Mutating a minibinder against an arthropod PNT domain protein

The target was a PNT domain-containing protein from an arthropod, possibly a single domain of it: MPAQVPPLTPGTNKKMTEALKASFASWEKEQIKLNIVKDPREWNETAVEHWLSWAIREFSLEGVKLQQFCMRGKDICAMGKEAFLARAPPFMGDILWEHLEILQKGVEYTDCYPP

The starting design was a 63-residue minibinder: MEEEEEESERERSISEILYALVREEMREMGGDDSGGDDDFEELIKEYVLEIIKQLLKEFRKEI

The predicted pose of the binder on its target:
């Protein structure tokens, strides 16, 4: 296998999966601390700034600027993937979009299974 | 028994964790990398971003 294949060893893959789950827990702690609602479509501009600040730090998105997204969560979620990706550096927009999609799906799951 | 206050006090982001894992793997692959090479560091960062994207996509499929 070429060396450019993603780390697929069971131990490394497990660590990566655990790190991802911890990243979602980290965002959840941030949401509770800052009183940010779970549904991204309900975020005001300040909540969007908090999310982006967290994501830039968490995913090391060294090109994303908060000024690129001075809008409500509703507006971000409604603009479409193509328009969203155009506002961010390559690859970093994909990460943000995927994370945002997951949060939107998580709201539906949470509503179905309260505690 | 064990006082594992392995606590949730998180010290490293996912990007930091993955950077270390990828850097270790690339060092084993290359052996002796030219030290102080900004291109190498940037390559690792780009690879980490791709991994994060893939992990998120896989996670989305599971929910």
């Amino acid at each position: 296998m070429p060396a450019q294949v993603p780390p697929l060893t069971p131990g490394t893959n497990k660590k990566m999966t655990e790190a991802l789950k911890a990243s979602f827990a980290s965002w959840e702690k941030e949401q509770i601390k800052l009183n940010i609602v779970k549904d991204p479509r309900e975020w005001n501009e300040t909540a969007v700034e908090h999310w982006l600040s967290w994501a830039i730090r968490e995913f090391s998105l060294e090109g994303v600027k908060l000024q690129q997204f001075c809008m409500r969560g509703k507006d971000i979620c409604a603009m479409g993937k193509e328009a969203f990706l155009a506002r961010a550096p390559p690859f970093m927009g994909d990460i943000l979009w995927e994370h945002l999609e997951i949060l939107q799906k998580g709201v539906e799951y949470t509503d179905c299974y309260p505690p | 028994m064990e006082e594992e206050e392995e606590e949730s006090e998180r010290e490293r982001s996912i990007s930091e964790i993955l950077y270390a894992l990828v850097r270790e793997e690339m060092r084993e692959m290359g052996g002796d990398d030219s030290g102080g090479d900004d291109d190498f560091e940037e390559l690792i960062k780009e690879y980490v971003l791709e991994i994060i994207k893939q992990l998120l996509k896989e996670f989305r499929k599971e929910i």

The site was mostly helical. Target residues Met16, Ala19, Leu20, Phe24, Phe59, Ile95 and Ile102 offered a hydrophobic surface, accompanied by the charged Glu58, Glu62, Asp94, Glu98, Glu101 and Lys105. The binder's first helix and the loop before it lay near target Met16, Ala19 and Glu58, while its second helix ran from the target's N-terminal loop toward Ile102.

All structures and outcomes here are computed predictions, untested at the bench. Each mutant was made from and compared with the current lead, initially the starting design.

I14L left predicted binding about the same. At the start of the binder's first helix, leucine touched target Ala19, Leu20, Ser23, Glu58 and Phe59 just as isoleucine had, and kept the backbone hydrogen bond to Glu58. The spot apparently accepted either hydrophobic shape, and Ile14 stayed.

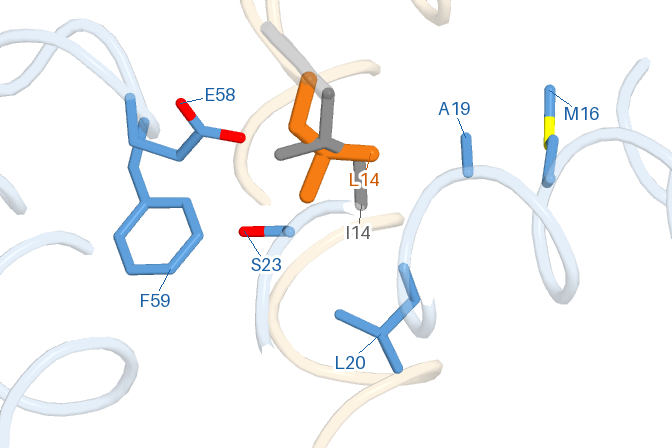
I14L near target Ala19, Leu20, Glu58 and Phe59, with the old side chain gray, the new one orange and target residues blue. The close-ups each come from a single predicted structure, whose polar contacts are dashed; the description keeps to bonds found in a majority of the models.

R10P was predicted to be harmless but no help, and was not kept. Binder Arg10, in the opening loop, had rested against target Ala22 and formed a salt bridge with Glu58. Proline made no lasting contact, which suggests that the bridge was worth little, as is common for charge pairs exposed to water.

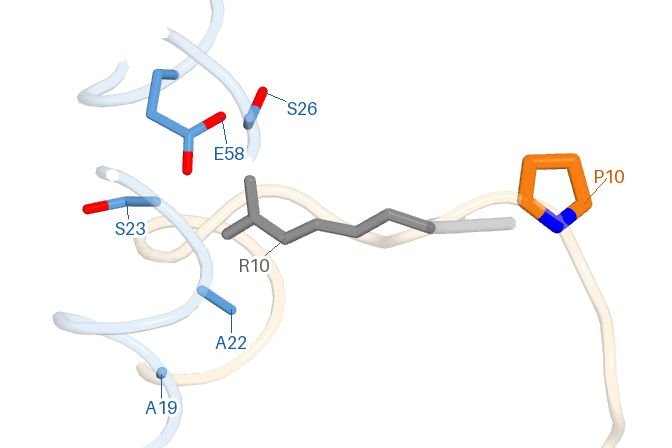
R10P beside target Ala22, Ser23 and Glu58.

L56E was predicted to impair binding and was dropped. Leu56, on the binder's second helix, had nestled among target Leu20, Phe24, Ile95, Glu98 and Ile102. Glutamate gave up the hydrophobic contacts and sat near the like charge of Glu98, and the binder shifted. A new salt bridge to target Lys105 apparently could not compensate.

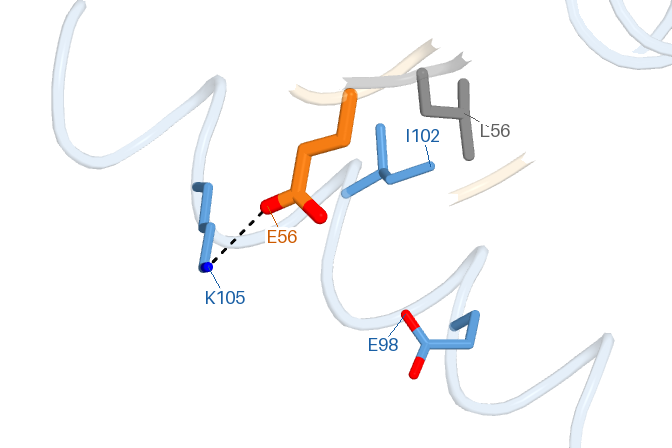
L56E with target Glu98, Ile102 and Lys105, the old binder overlaid on the new pose.

I63Q was predicted to bind more tightly and became the current lead. The binder's terminal isoleucine had leaned on target Ile102 and Lys105. Glutamine preserved those contacts and added a hydrogen bond to the backbone of Ile102, so the gain plausibly came from a side chain that could both lie along the surface and offer a polar tip.

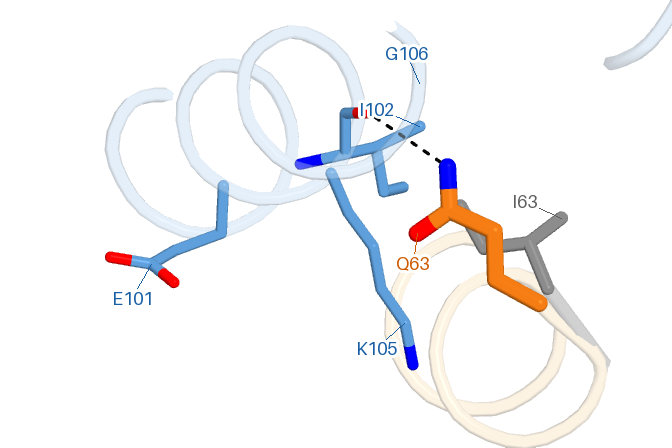
I63Q next to target Ile102, Lys105 and Gly106.

With F59N, predicted binding was weaker, so the binder kept its Phe59. Asparagine still reached the same target residues, Leu20, Phe24 and Ile102, but a small polar amide probably covered them less well than an aromatic ring. Binder Gln63 also lost its hold on target Ile102.

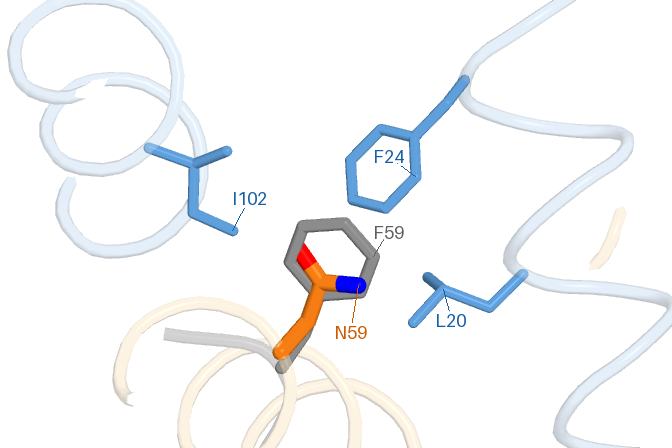
F59N facing target Leu20, Phe24 and Ile102.

The double mutant I14N and E50W was strongly disfavored by the calculation and discarded. Binder Asn14 hydrogen-bonded to target Ser23, Glu58 and the backbone of Ala19, but lost isoleucine's contacts with target Leu20 and Phe59. On the second helix, Glu50 had touched target Val5, whereas tryptophan met Met1, Pro2 and Phe91. Lost hydrophobic contact at position 14 is a plausible cause, though neither mutation was tried alone.

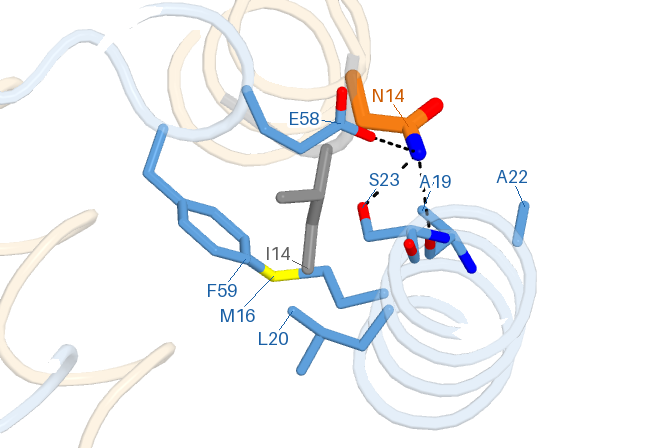
I14N among target Ala19, Leu20, Ser23, Glu58 and Phe59.

Q63D was predicted to be harmful, and Gln63 remained. Aspartate only grazed target Tyr109, giving up glutamine's hydrogen bond and its contacts with Ile102 and Lys105. It is shorter and has no side-chain hydrogen bond donor, so reach and an amide seemed to matter more than polarity alone.

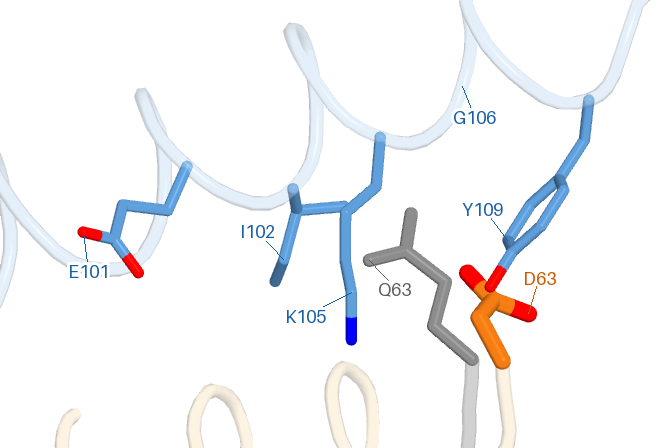
Q63D alongside target Ile102, Lys105 and Tyr109.

Combining R10D with L56Y made predicted binding far weaker, and neither was retained. Binder Asp10 lost arginine's contacts with target Ala22 and Glu58. Tyr56 hydrogen-bonded to target Ser23 and still touched Phe24, Glu98 and Ile102, but left Leu20 and Ile95 as the binder moved. Since losing the Arg10 contacts had been tolerated before, the bulky, polar-tipped tyrosine was the likelier cause.

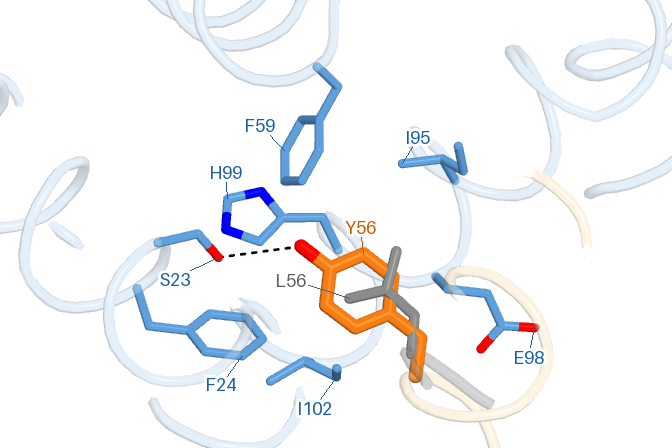
L56Y amid target Ser23, Phe24, Ile95, Glu98 and Ile102.

I52Q and R60K together were predicted to improve binding, and both entered the current lead. On the second helix, Gln52 kept isoleucine's contacts with target Phe59 and Ile95 and added a hydrogen bond to that phenylalanine's backbone. Binder Lys60 preserved arginine's salt bridges to target Glu98 and Glu101 and its contact with Ile102. The new hydrogen bond may have helped, but the credit belongs to the pair.

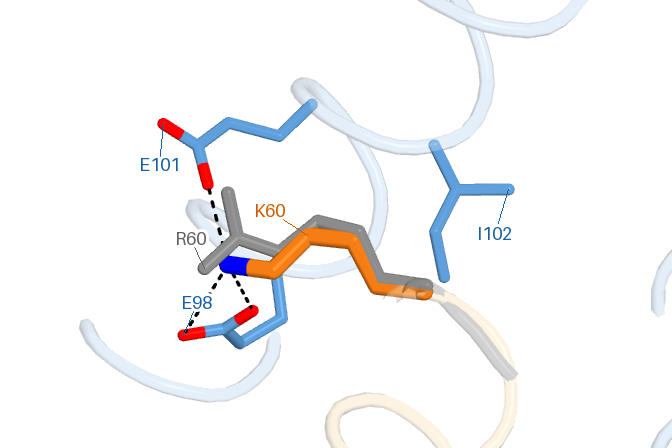
R60K opposite target Glu98, Glu101 and Ile102.

S8E made no appreciable difference to predicted binding and was left out. Neither serine nor glutamate held a steady contact with the target from this part of the binder's opening loop, so the added charge presumably had nothing to act on.

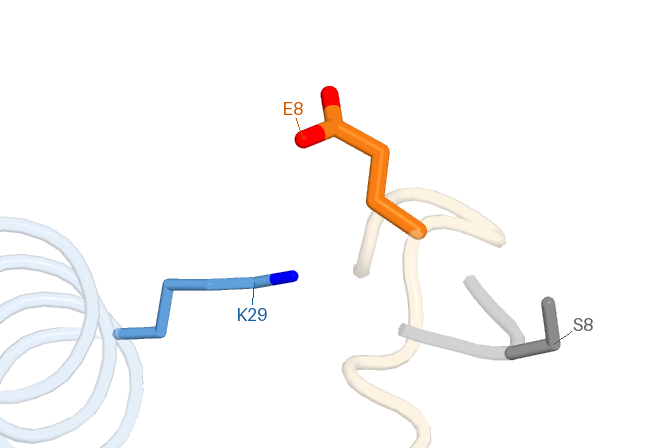
S8E and target Lys29, with the old binder superimposed on the new pose.

The calculation was indifferent to L21I. Leu21, on the binder's first helix, lay against target Lys15 and Met16, and isoleucine reached these as well as Thr12. The two similar side chains seemed to do the same job despite the extra contact, and leucine stayed.

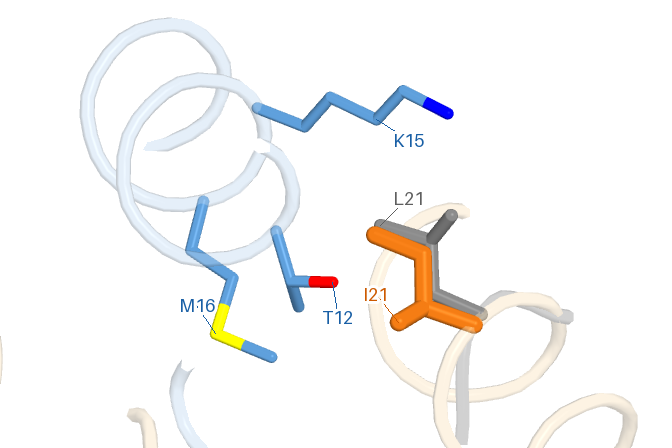
L21I by target Thr12, Lys15 and Met16.

A20V was predicted to bind about as well as the current lead and was not adopted. Although it neighbored Leu21 on the first helix, neither alanine nor the larger valine made a persistent contact with the target.

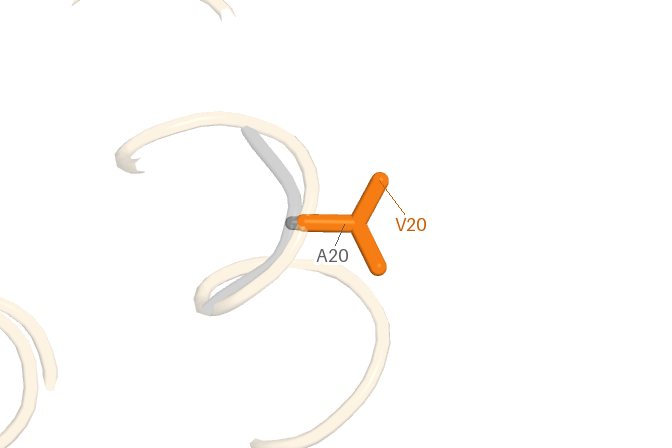
A20V, with no target residue near enough to be drawn.

Predicted binding held level with R10I, so Arg10 stayed. Isoleucine made no stable contact, forfeiting the salt bridge to target Glu58 and arginine's contact with Ala22, which in this lead included a hydrogen bond to its backbone. As with proline, those interactions appeared dispensable.

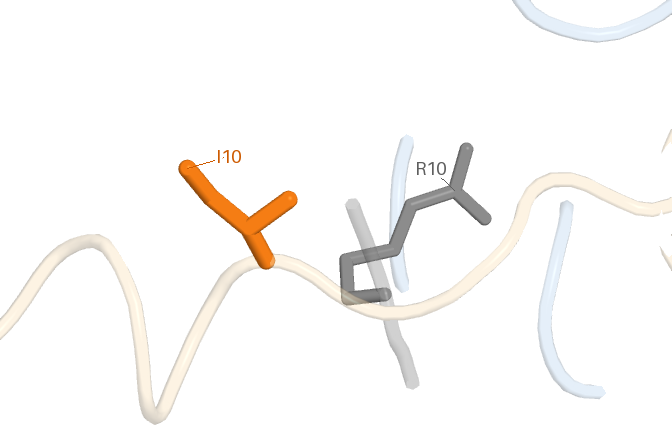
R10I, with the old binder placed on the new pose and no target residue close enough to draw.

E50I was favored by the calculation and joined the current lead. Binder Glu50 had by then been lying against target Ala3, whereas isoleucine settled against Phe91, an aromatic ring that should suit a hydrophobic partner. Binder Lys53 also gained a salt bridge to target Asp94, so part of the benefit may have been indirect. Tryptophan had reached Phe91 too, but its own effect could not be separated from that of I14N.

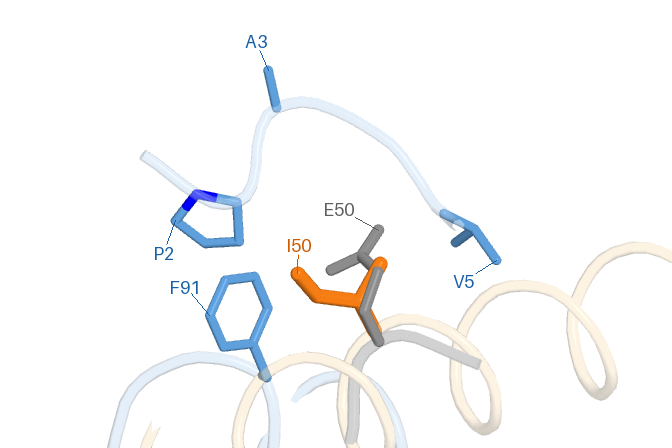
E50I near target Pro2, Ala3, Val5 and Phe91.

The mutant carrying L18M and L56K was predicted to bind much more weakly and was set aside. On the first helix, Met18 touched target Met16 as leucine had. Binder Lys56 formed salt bridges with target Glu98 and Glu101 and stayed against Ile102, but lost Leu20, Phe24, Ile95 and His99, and the binder changed position. Although the two mutations were not separated, this echoed L56E, where a salt bridge seemed a poor trade for leucine's hydrophobic fit.

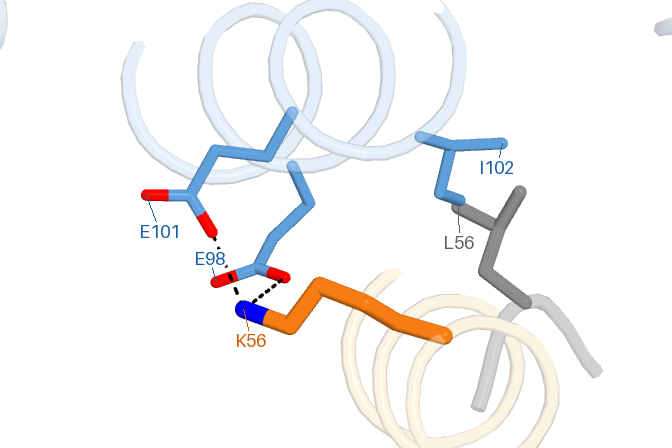
L56K with target Glu98, Glu101 and Ile102, the old binder aligned to the new pose.

E5I with V22L was predicted to be neutral, and neither was carried forward. Binder position 5, in the opening loop, had no regular target contact before or after. On the first helix, Val22 had none either, and leucine merely brushed target Leu8, probably too lightly to matter.

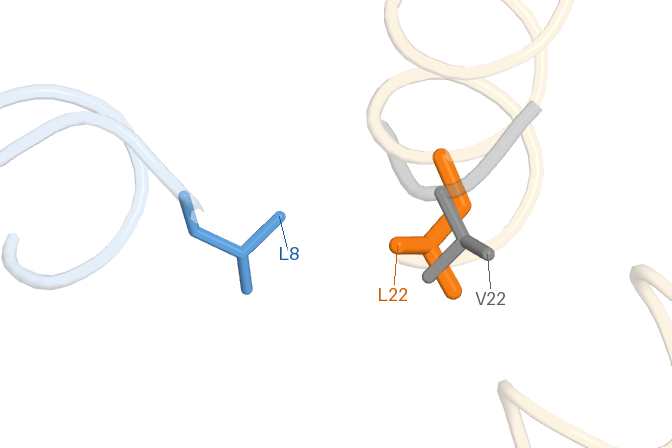
V22L next to target Leu8.

S13T left predicted binding essentially unchanged, and serine was retained. Just ahead of the first helix, threonine still touched target Glu58 but lost serine's hydrogen bond to its backbone. That bond may have been redundant, since binder Ile14 and Ser15 also hydrogen-bonded to Glu58.

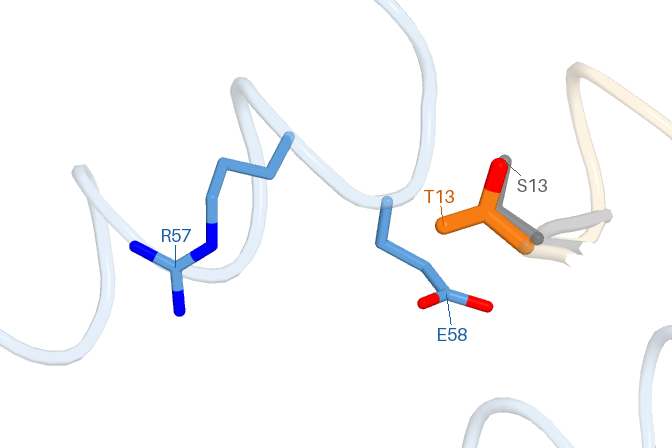
S13T beside target Arg57 and Glu58.

The best design overall carried E50I, I52Q, R60K and I63Q. It was predicted to bind far more tightly than the starting design, with a confidently modelled interface. Its sequence was: MEEEEEESERERSISEILYALVREEMREMGGDDSGGDDDFEELIKEYVLIIQKQLLKEFKKEQ

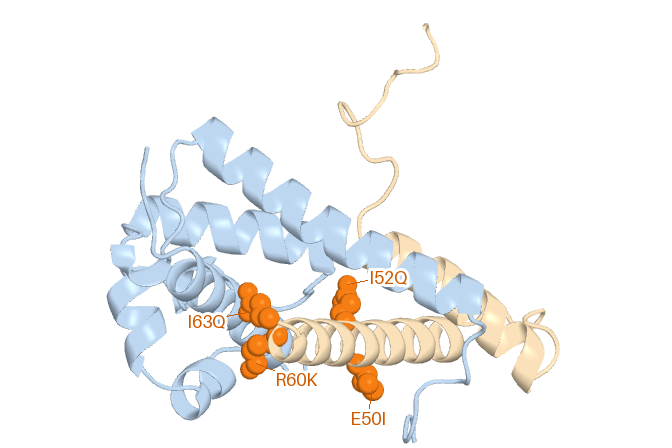
The whole final complex, with the target pale blue, the binder pale orange and the side chains of E50I, I52Q, R60K and I63Q as orange spheres.

For this target, the predictions favored a binder that covered the hydrophobic surface with well-fitting nonpolar side chains. That meant Leu56 and Phe59 of the binder against target Leu20, Phe24 and Ile102, isoleucine or leucine at position 14 against target Ala19, Leu20 and Phe59, and either at position 21 beside target Lys15. Isoleucine at position 50 added cover for target Phe91.

Polar side chains were favored where they added a hydrogen bond while preserving existing contacts. Binder Gln63 did so at the backbone of target Ile102. Gln52 did likewise at target Phe59, though it was assessed only together with Lys60, which kept a positive charge facing target Glu98 and Glu101. The substitutions tried at binder positions 5, 8, 13, 20 and 22 mattered little, as did proline or isoleucine at 10.

The calculations argued against asparagine at binder position 59, aspartate at 63 and glutamate at 56. Lysine or tyrosine at 56 and asparagine at 14 also looked best avoided, on the evidence of double mutants only. Across these positions, the predictions favored keeping the hydrophobic fit over exchanging it for new hydrogen bonds or salt bridges.